The target was ribosomal RNA large subunit methyltransferase H.

Target sequence: MKLRLLVVGRGSRELAEFESRFDQRLRPFADFQVVELPEGRAKQPVQRKQEEAKQILTHAGKGFILFDERGALLESVKWAAHLERQAGNAQLDFVIGGADGVADEVRREAAACWSLSKLTLPHQLVRAIVLEQIYRAFTIIQGHPYHRV

Starting binder sequence: GLFKVNINVDSSKEEILKQVEKQMIELFKLMFKRADAGMTPEEYEALSKMLDTLIEIYSKVQSGESKESIQKDIDKLKELAEKLKELVKRNQ

Predicted structure:
Amino acid sequence: MKLRLLVVGRGSRELAEFESRFDQRLRPFADFQVVELPEGRAKQPVQRKQEEAKQILTHAGKGFILFDERGALLESVKWAAHLERQAGNAQLDFVIGGADGVADEVRREAAACWSLSKLTLPHQLVRAIVLEQIYRAFTIIQGHPYHRV
Amino acid sequence: GLFKVNINVDSSKEEILKQVEKQMIELFKLMFKRADAGMTPEEYEALSKMLDTLIEIYSKVQSGESKESIQKDIDKLKELAEKLKELVKRNQ
Repeated sequence: MKLRLLVVGRGSRELAEFESRFDQRLRPFADFQVVELPEGRAKQPVQRKQEEAKQILTHAGKGFILFDERGALLESVKWAAHLERQAGNAQLDFVIGGADGVADEVRREAAACWSLSKLTLPHQLVRAIVLEQIYRAFTIIQGHPYHRV
Repeated sequence: GLFKVNINVDSSKEEILKQVEKQMIELFKLMFKRADAGMTPEEYEALSKMLDTLIEIYSKVQSGESKESIQKDIDKLKELAEKLKELVKRNQ
């Protein structure tokens, strides 16, 4: 199974080493890759999100999962079960939008939308949190003790 | 120790949010160090609970929850940090 995380924008310098090493921790579970997409350049937020939506929809495979604040609140066990049901797929893409969120068409095209919190998190941390949640889901799938309750 | 909790509920909302952001970054860096050193399932359980607690604190501060409710989560974070310290000592 190939997993990709498509992210609008660039990673944090403060977290770059964590993110780089995280790919190595995921290798036993999946072929994992982060794909950075360019931020929109328009001055108006609506146009910026439209530019980013074109990039997302061009690069994301069918059945992609969106991390967005309007999605269902992520629970580690449910999230792990969702990933396990996808294990027969050749590729699974996850998408994180830019700082302004995503255009509605991205939400409409997503196969599922998940949220890390009911409230807005700092965008620079969202990428690192999603990476940790993906790893945590695979540890749950492998039967690690902390997920059994 | 391994992780020193540095969140003061008497600070302004904006300052508390910055403190929590900084603590999340410190926690990710600690996760990296523990992963390199051979992180056990028990260590990872504690670290992941610490991350969840920081996210909850951030959410509570944003939503304007009471200082008492936020302080309870800060105290939980301190307990988890002490548990992690003991786990790291035992599993070396």

All structures and binding effects described here were inferred by computation, and none was measured.

## Trial 1: positions 10 and 44

The binder mutations D to N at position 10 and Y to F at position 44 were together predicted to be strongly deleterious. Loop residue D10 had no lasting target contact, while Y44, on helix 2, hydrogen-bonded to target E132 and lay against target Y135, R136 and Y146. Phenylalanine lacks the hydroxyl for that bond, but the variant could not be placed reliably on the target, leaving the cause unresolved.

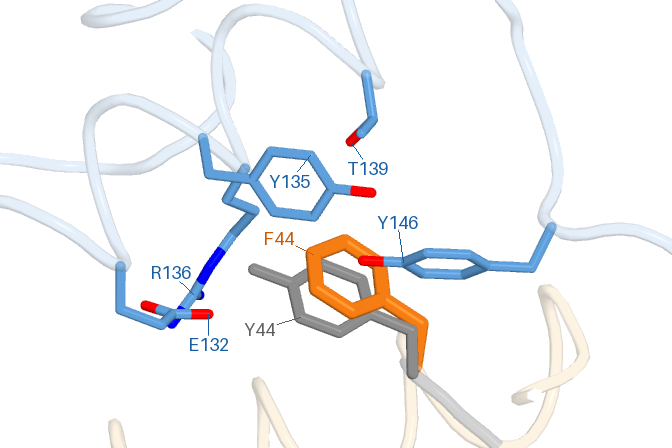
Y to F at binder position 44, with the old side chain gray, the new one orange, and target E132, Y135, R136, T139 and Y146 blue. Each close-up shows one of several predicted models, with close polar atoms joined by dashes; the discussion ignores those that don't recur across predictions.

## Trial 2: positions 4 and 45

Combining K to N at position 4 with E to G at position 45 was predicted to be neutral. Loop position 4 engaged the target in neither form. On helix 2, glycine reduced the packing against target Y146 to a glancing contact, while binder S48 gained a hydrogen bond to target H147. The parent sequence was kept.

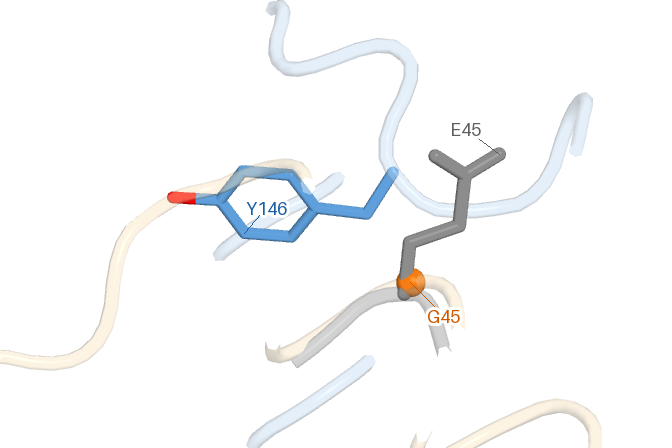
E to G at position 45, beside target Y146.

## Trial 3: positions 39 and 44

For M to Q at position 39 with Y to V at position 44, the predicted effect was strongly negative. Loop residue M39 had only brushed target R25, whereas Y44 had engaged target E132, Y135, R136 and Y146. Neither replacement held a contact, and packing along binder helix 1 shifted. Valine was probably too short to replace the ring, although the mutations were not separated.

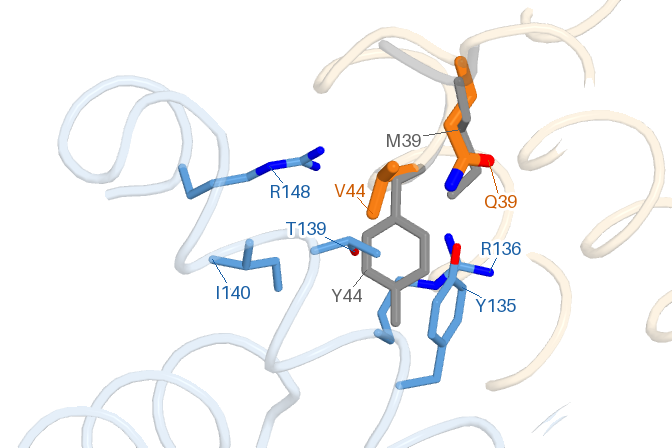
M to Q at position 39 and Y to V at position 44, with the old binder overlaid on the new pose near target Y135, R136 and T139.

## Trial 4: position 52

D to P at position 52 was predicted to impair binding severely. Binder D52 had formed a salt bridge with target R136, and the variant had no dependable bound arrangement. Proline removes both the charge and a backbone hydrogen-bond donor, so the lost bridge, a distorted helix 2 or both could have been responsible.

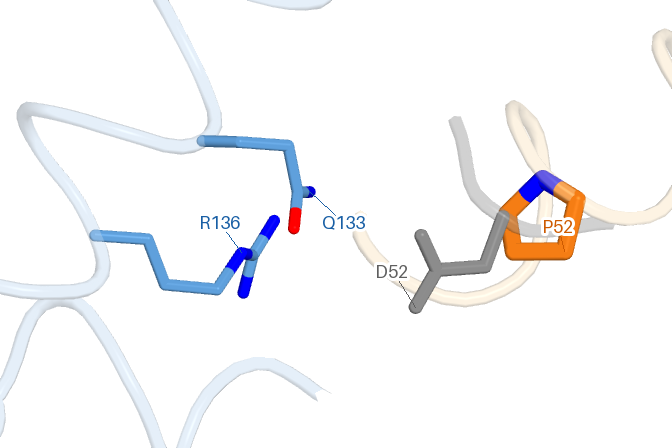
D to P at position 52, with target Q133 and R136.

## Trial 5: positions 28 and 51

F to W at position 28 and L to W at position 51 were expected to reduce affinity greatly. F28, on binder helix 1, had nestled among target L15, F18, A128 and I129, while L51, on helix 2, rested against target E132. No convincing complex emerged, perhaps because adding bulk to both helices crowded the interface.

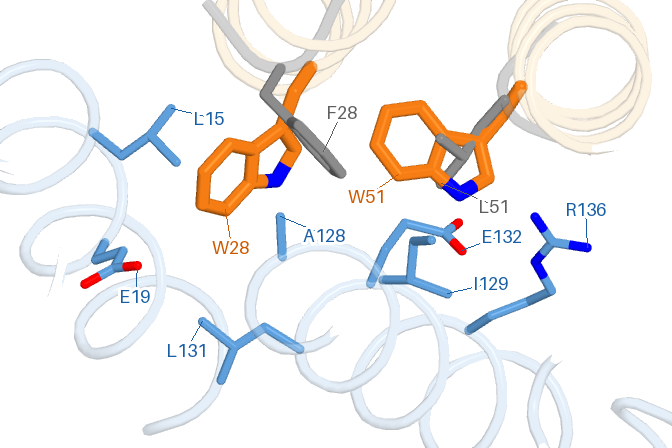
F to W at position 28 and L to W at position 51, with target L15, A128, I129 and E132.

## Trial 6: positions 35 and 36

With A to D at position 35 and D to E at position 36, the modelled interface improved. On binder helix 1, A35 had touched target R25 and D36 had formed a salt bridge with target R21. The new D35 paired with both arginines, while E36 only grazed R21. Binder E21 also gained a hydrogen bond to target Q124, and binder M31 reached target F18. A carboxylate shared between the arginines plausibly helped, though neither mutation was tested alone. Both entered the parent sequence.

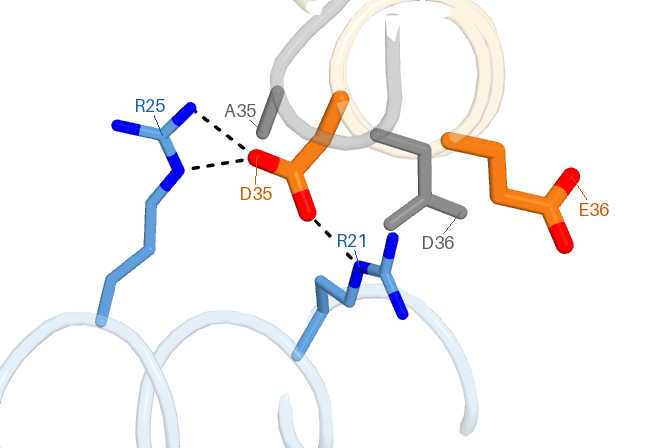
A to D at position 35 and D to E at position 36, with target R21 and R25.

## Trial 7: position 24

M to I at position 24 was predicted to be deleterious. This helix 1 residue lay against target L125 in both forms, and binder E36 even gained a salt bridge to target R21, so the contacts did not explain the decline. Branched isoleucine may have fitted less comfortably than flexible methionine.

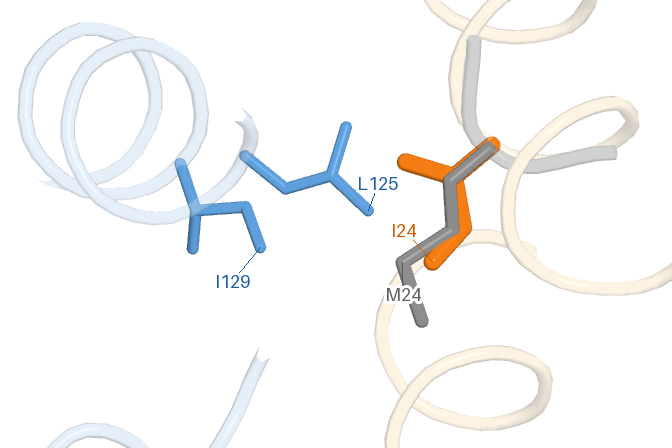
M to I at position 24, with target L125 and I129.

## Trial 8: positions 49 and 59

K to L at position 49 and S to A at position 59 were expected to leave affinity about the same, and were not retained. On helix 2, neither lysine nor leucine at 49 held a target contact. Alanine at 59 skimmed target S117 and L119 as serine had, suggesting that the hydroxyl contributed little.

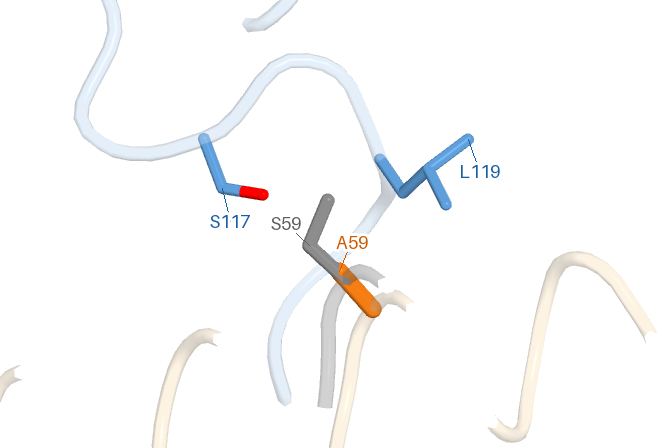
S to A at position 59, with target S117 and L119.

## Trial 9: position 45

On its own, E to G at position 45 had a neutral predicted effect. Binder E45 made no persistent contact in this parent sequence, and glycine only brushed target Y146. As in trial 2, the side chain appeared dispensable, but the mutation was not adopted.

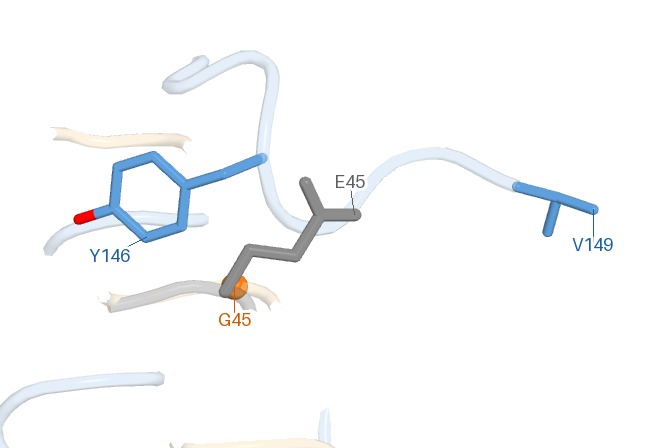
E to G at position 45, with target Y146 and V149.

## Trial 10: position 49

K to E at position 49 was predicted to be neutral. Neither residue engaged the target steadily, which probably explained why even a charge reversal mattered so little. The parent sequence kept lysine.

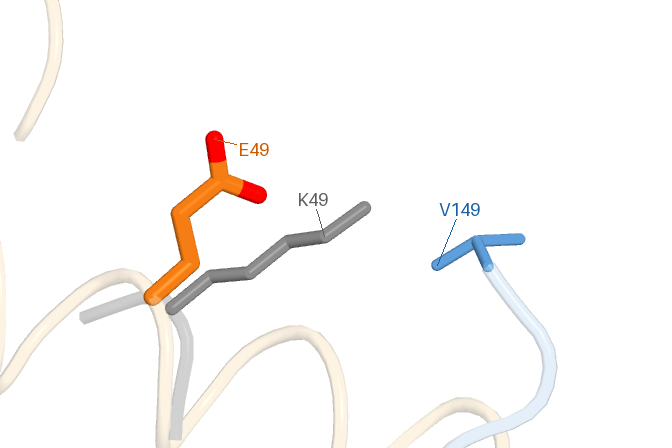
K to E at position 49, with target V149.

## Trial 11: positions 25 and 58

I to K at position 25 together with Y to I at position 58 was predicted to impair binding. On helix 1, lysine preserved the contacts with target E14 and L125, reached target L15 and added a salt bridge to E14. On helix 2, isoleucine kept target L121 but lost target P122, which tyrosine had covered. Binder F32 also lost target F18. Reduced ring packing, or a charge beside nonpolar residues, may have outweighed the new bridge.

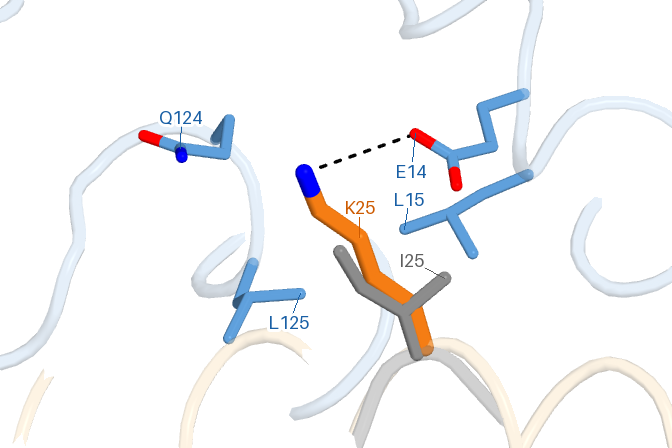
I to K at position 25, with target E14, L15, Q124 and L125.

## Trial 12: positions 28 and 52

The predicted effect of F to I at position 28 with D to S at position 52 was strongly negative. Binder F28 had filled the hydrophobic patch around target L15, F18 and I129, and binder D52 had paired with target R136. The variant found no reliable binding position. Losing either the ring or the charge could have contributed.

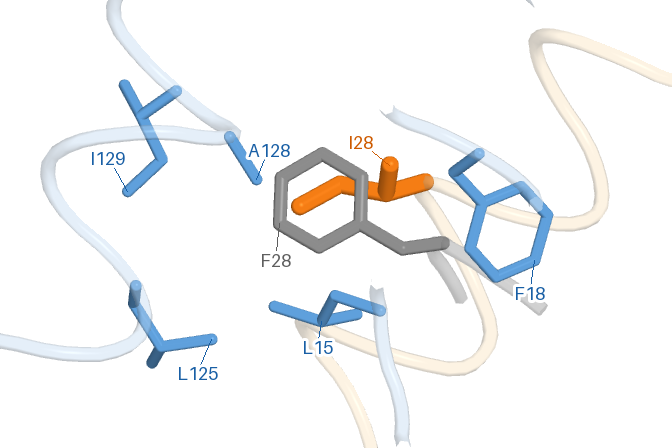
F to I at position 28, with target L15, F18, L125, A128 and I129.

## Trial 13: positions 25 and 51

I to A at position 25 and L to Y at position 51 were expected to reduce affinity sharply. Binder I25 had leaned on target E14 and L125, and binder L51 on target E132. The new complex was too uncertain to interpret. Alanine may have left a gap, or tyrosine may have been too bulky, as tryptophan possibly was in trial 5.

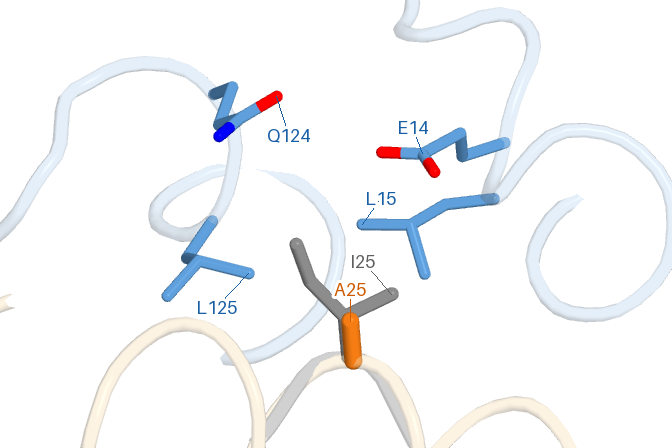
I to A at position 25, with the variant overlaid on the earlier pose near target E14, L15, Q124 and L125.

## Trial 14: positions 48 and 58

After S to T at position 48 and Y to R at position 58, the modelled interface deteriorated markedly. On helix 2, threonine pressed against target R136, which serine had only grazed. Arginine retained tyrosine's contacts with target L121 and P122 and hydrogen-bonded to the target T120 backbone. However, binder E21 lost its bond to target Q124, and binder D35 and L51 lost packing against target R21 and E132, respectively. The local gains may have cost the wider fit.

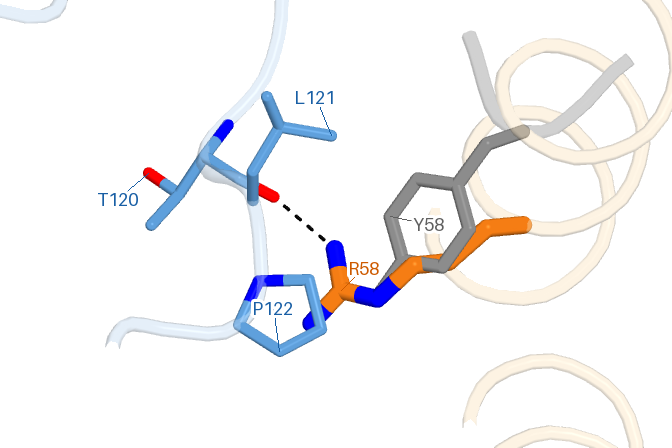
Y to R at position 58, with target T120, L121 and P122.

## Trial 15: position 31

M to V at position 31 was predicted to be highly deleterious. From helix 1, methionine had spanned target F18 and E132, whereas valine reached only F18. Binder D35 also stopped packing against target R21. This isolated mutation suggested that the site needed methionine's reach, though valine's lower helix propensity may also have mattered.

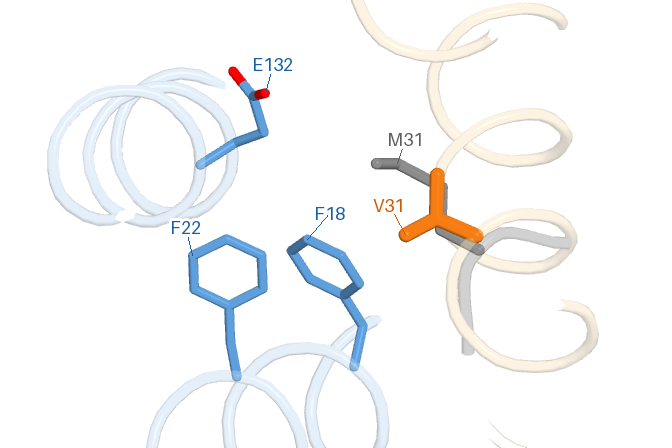
M to V at position 31, with target F18, F22 and E132.

## Trial 16: positions 32 and 44

F to V at position 32 with Y to F at position 44 was predicted to improve binding, and both joined the parent sequence. On helix 1, valine kept the contacts with target E17, F18 and R21. F44 remained against target F22, Y135 and R136, and packed against target E132 where tyrosine had hydrogen-bonded. Binder S48 now bonded to E132, while binder M31 reached target F22 and binder E36 settled against target R21.

The smaller residues may have allowed closer seating, with serine standing in for the lost hydroxyl, but neither could be credited alone. The contrast with trial 1 suggested that the outcome with F44 depended on the accompanying mutation or the parent sequence.

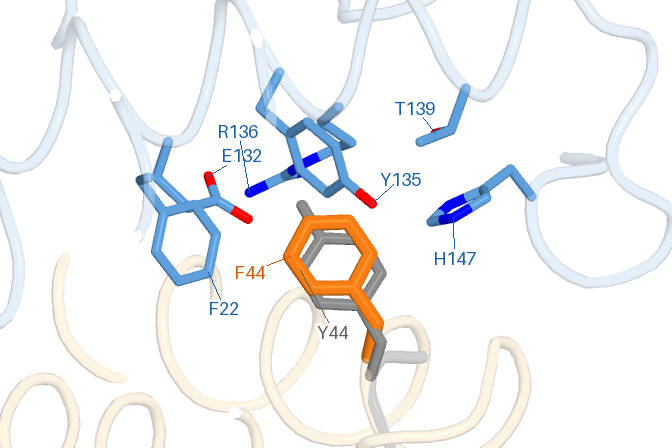
Y to F at position 44, with target F22, E132, Y135 and R136.

## Trial 17: positions 28 and 31

F to W at position 28 and M to V at position 31 had a strongly negative predicted effect. Tryptophan touched the same hydrophobic residues as phenylalanine, but valine again lost target E132, and binder M24 lost target L125. Given trial 15, valine could have accounted for the decline, leaving tryptophan's own effect uncertain.

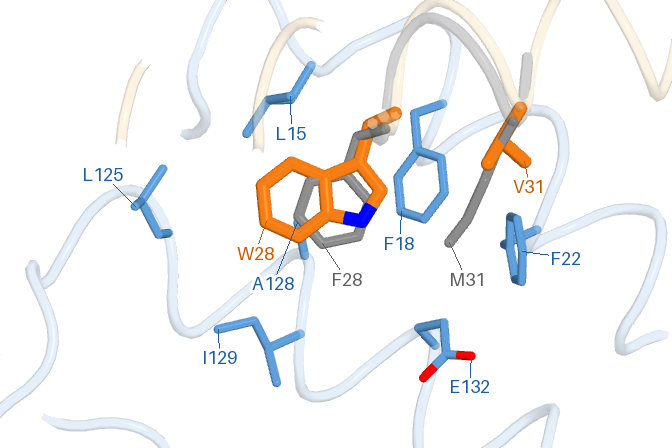
F to W at position 28 and M to V at position 31, with target L15, F18, F22, L125 and E132.

## Trial 18: position 59

S to D at position 59 was expected to enhance affinity and was carried forward. Serine had only skimmed the target loop from S117 to L119. Aspartate hydrogen-bonded to the backbone of target K118 and L119 and lay against K118. Nearby, binder I55 reached target S117 and binder Q62 gained a hydrogen bond to target T120. A carboxylate suits exposed backbone NH groups, and it probably secured helix 2 to this loop as serine and alanine had not.

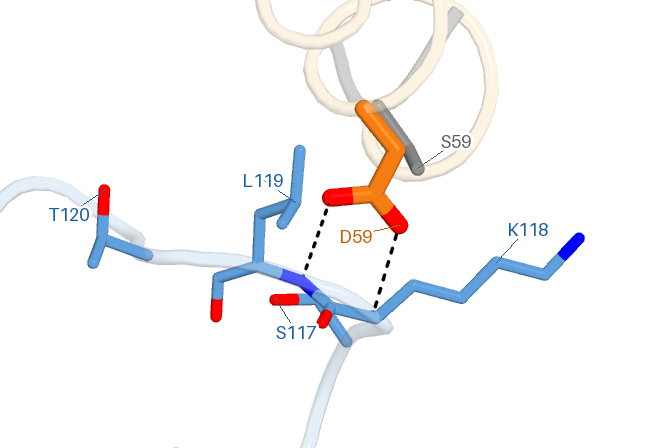
S to D at position 59, with target S117, K118, L119 and T120.

## The resulting design

The best design came from trial 18 and was predicted to bind far better than the start. It carried V32, D35, E36, F44 and D59.

Final binder sequence: GLFKVNINVDSSKEEILKQVEKQMIELFKLMVKRDEAGMTPEEFEALSKMLDTLIEIYDKVQSGESKESIQKDIDKLKELAEKLKELVKRNQ

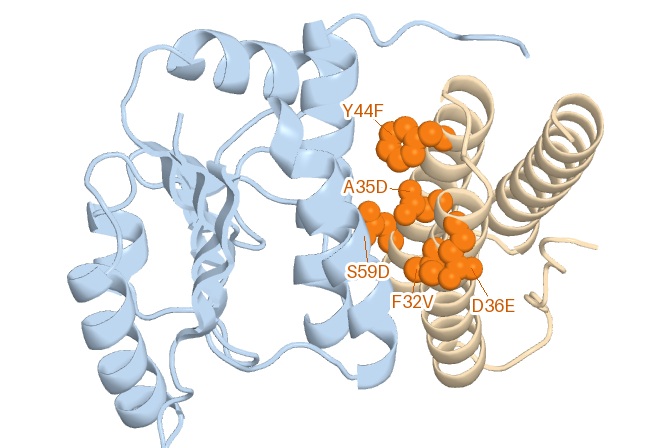
The whole final complex, with the target pale blue, the binder pale orange and side chains that differ from the start as orange spheres.

On binder helix 1, the predictions favored hydrophobic residues bordered by acids: methionine at 24 against target L125, phenylalanine at 28 among target L15, F18 and I129, and a long side chain at 31 reaching target E132. Isoleucine remained at 25, and valine sufficed at 32. Aspartate at 35 with glutamate at 36 suited target R21 and R25.

On helix 2, they favored an aromatic ring at 44, serine at 48 and leucine at 51 around target E132, with aspartate at 52 facing target R136. Tyrosine at 58 covered target L121 and P122, while aspartate at 59 and glutamine at 62 met the target loop's backbone. Binder positions 4, 45 and 49 tolerated the substitutions tried.

The predictions argued most directly against isoleucine at binder position 24, valine at 31 and proline at 52. With less certainty, since the mutations came in pairs, they also disfavored replacing I25 or F28, enlarging L51, and removing the ring at 44 or 58, even where the variant gained a salt bridge or hydrogen bond.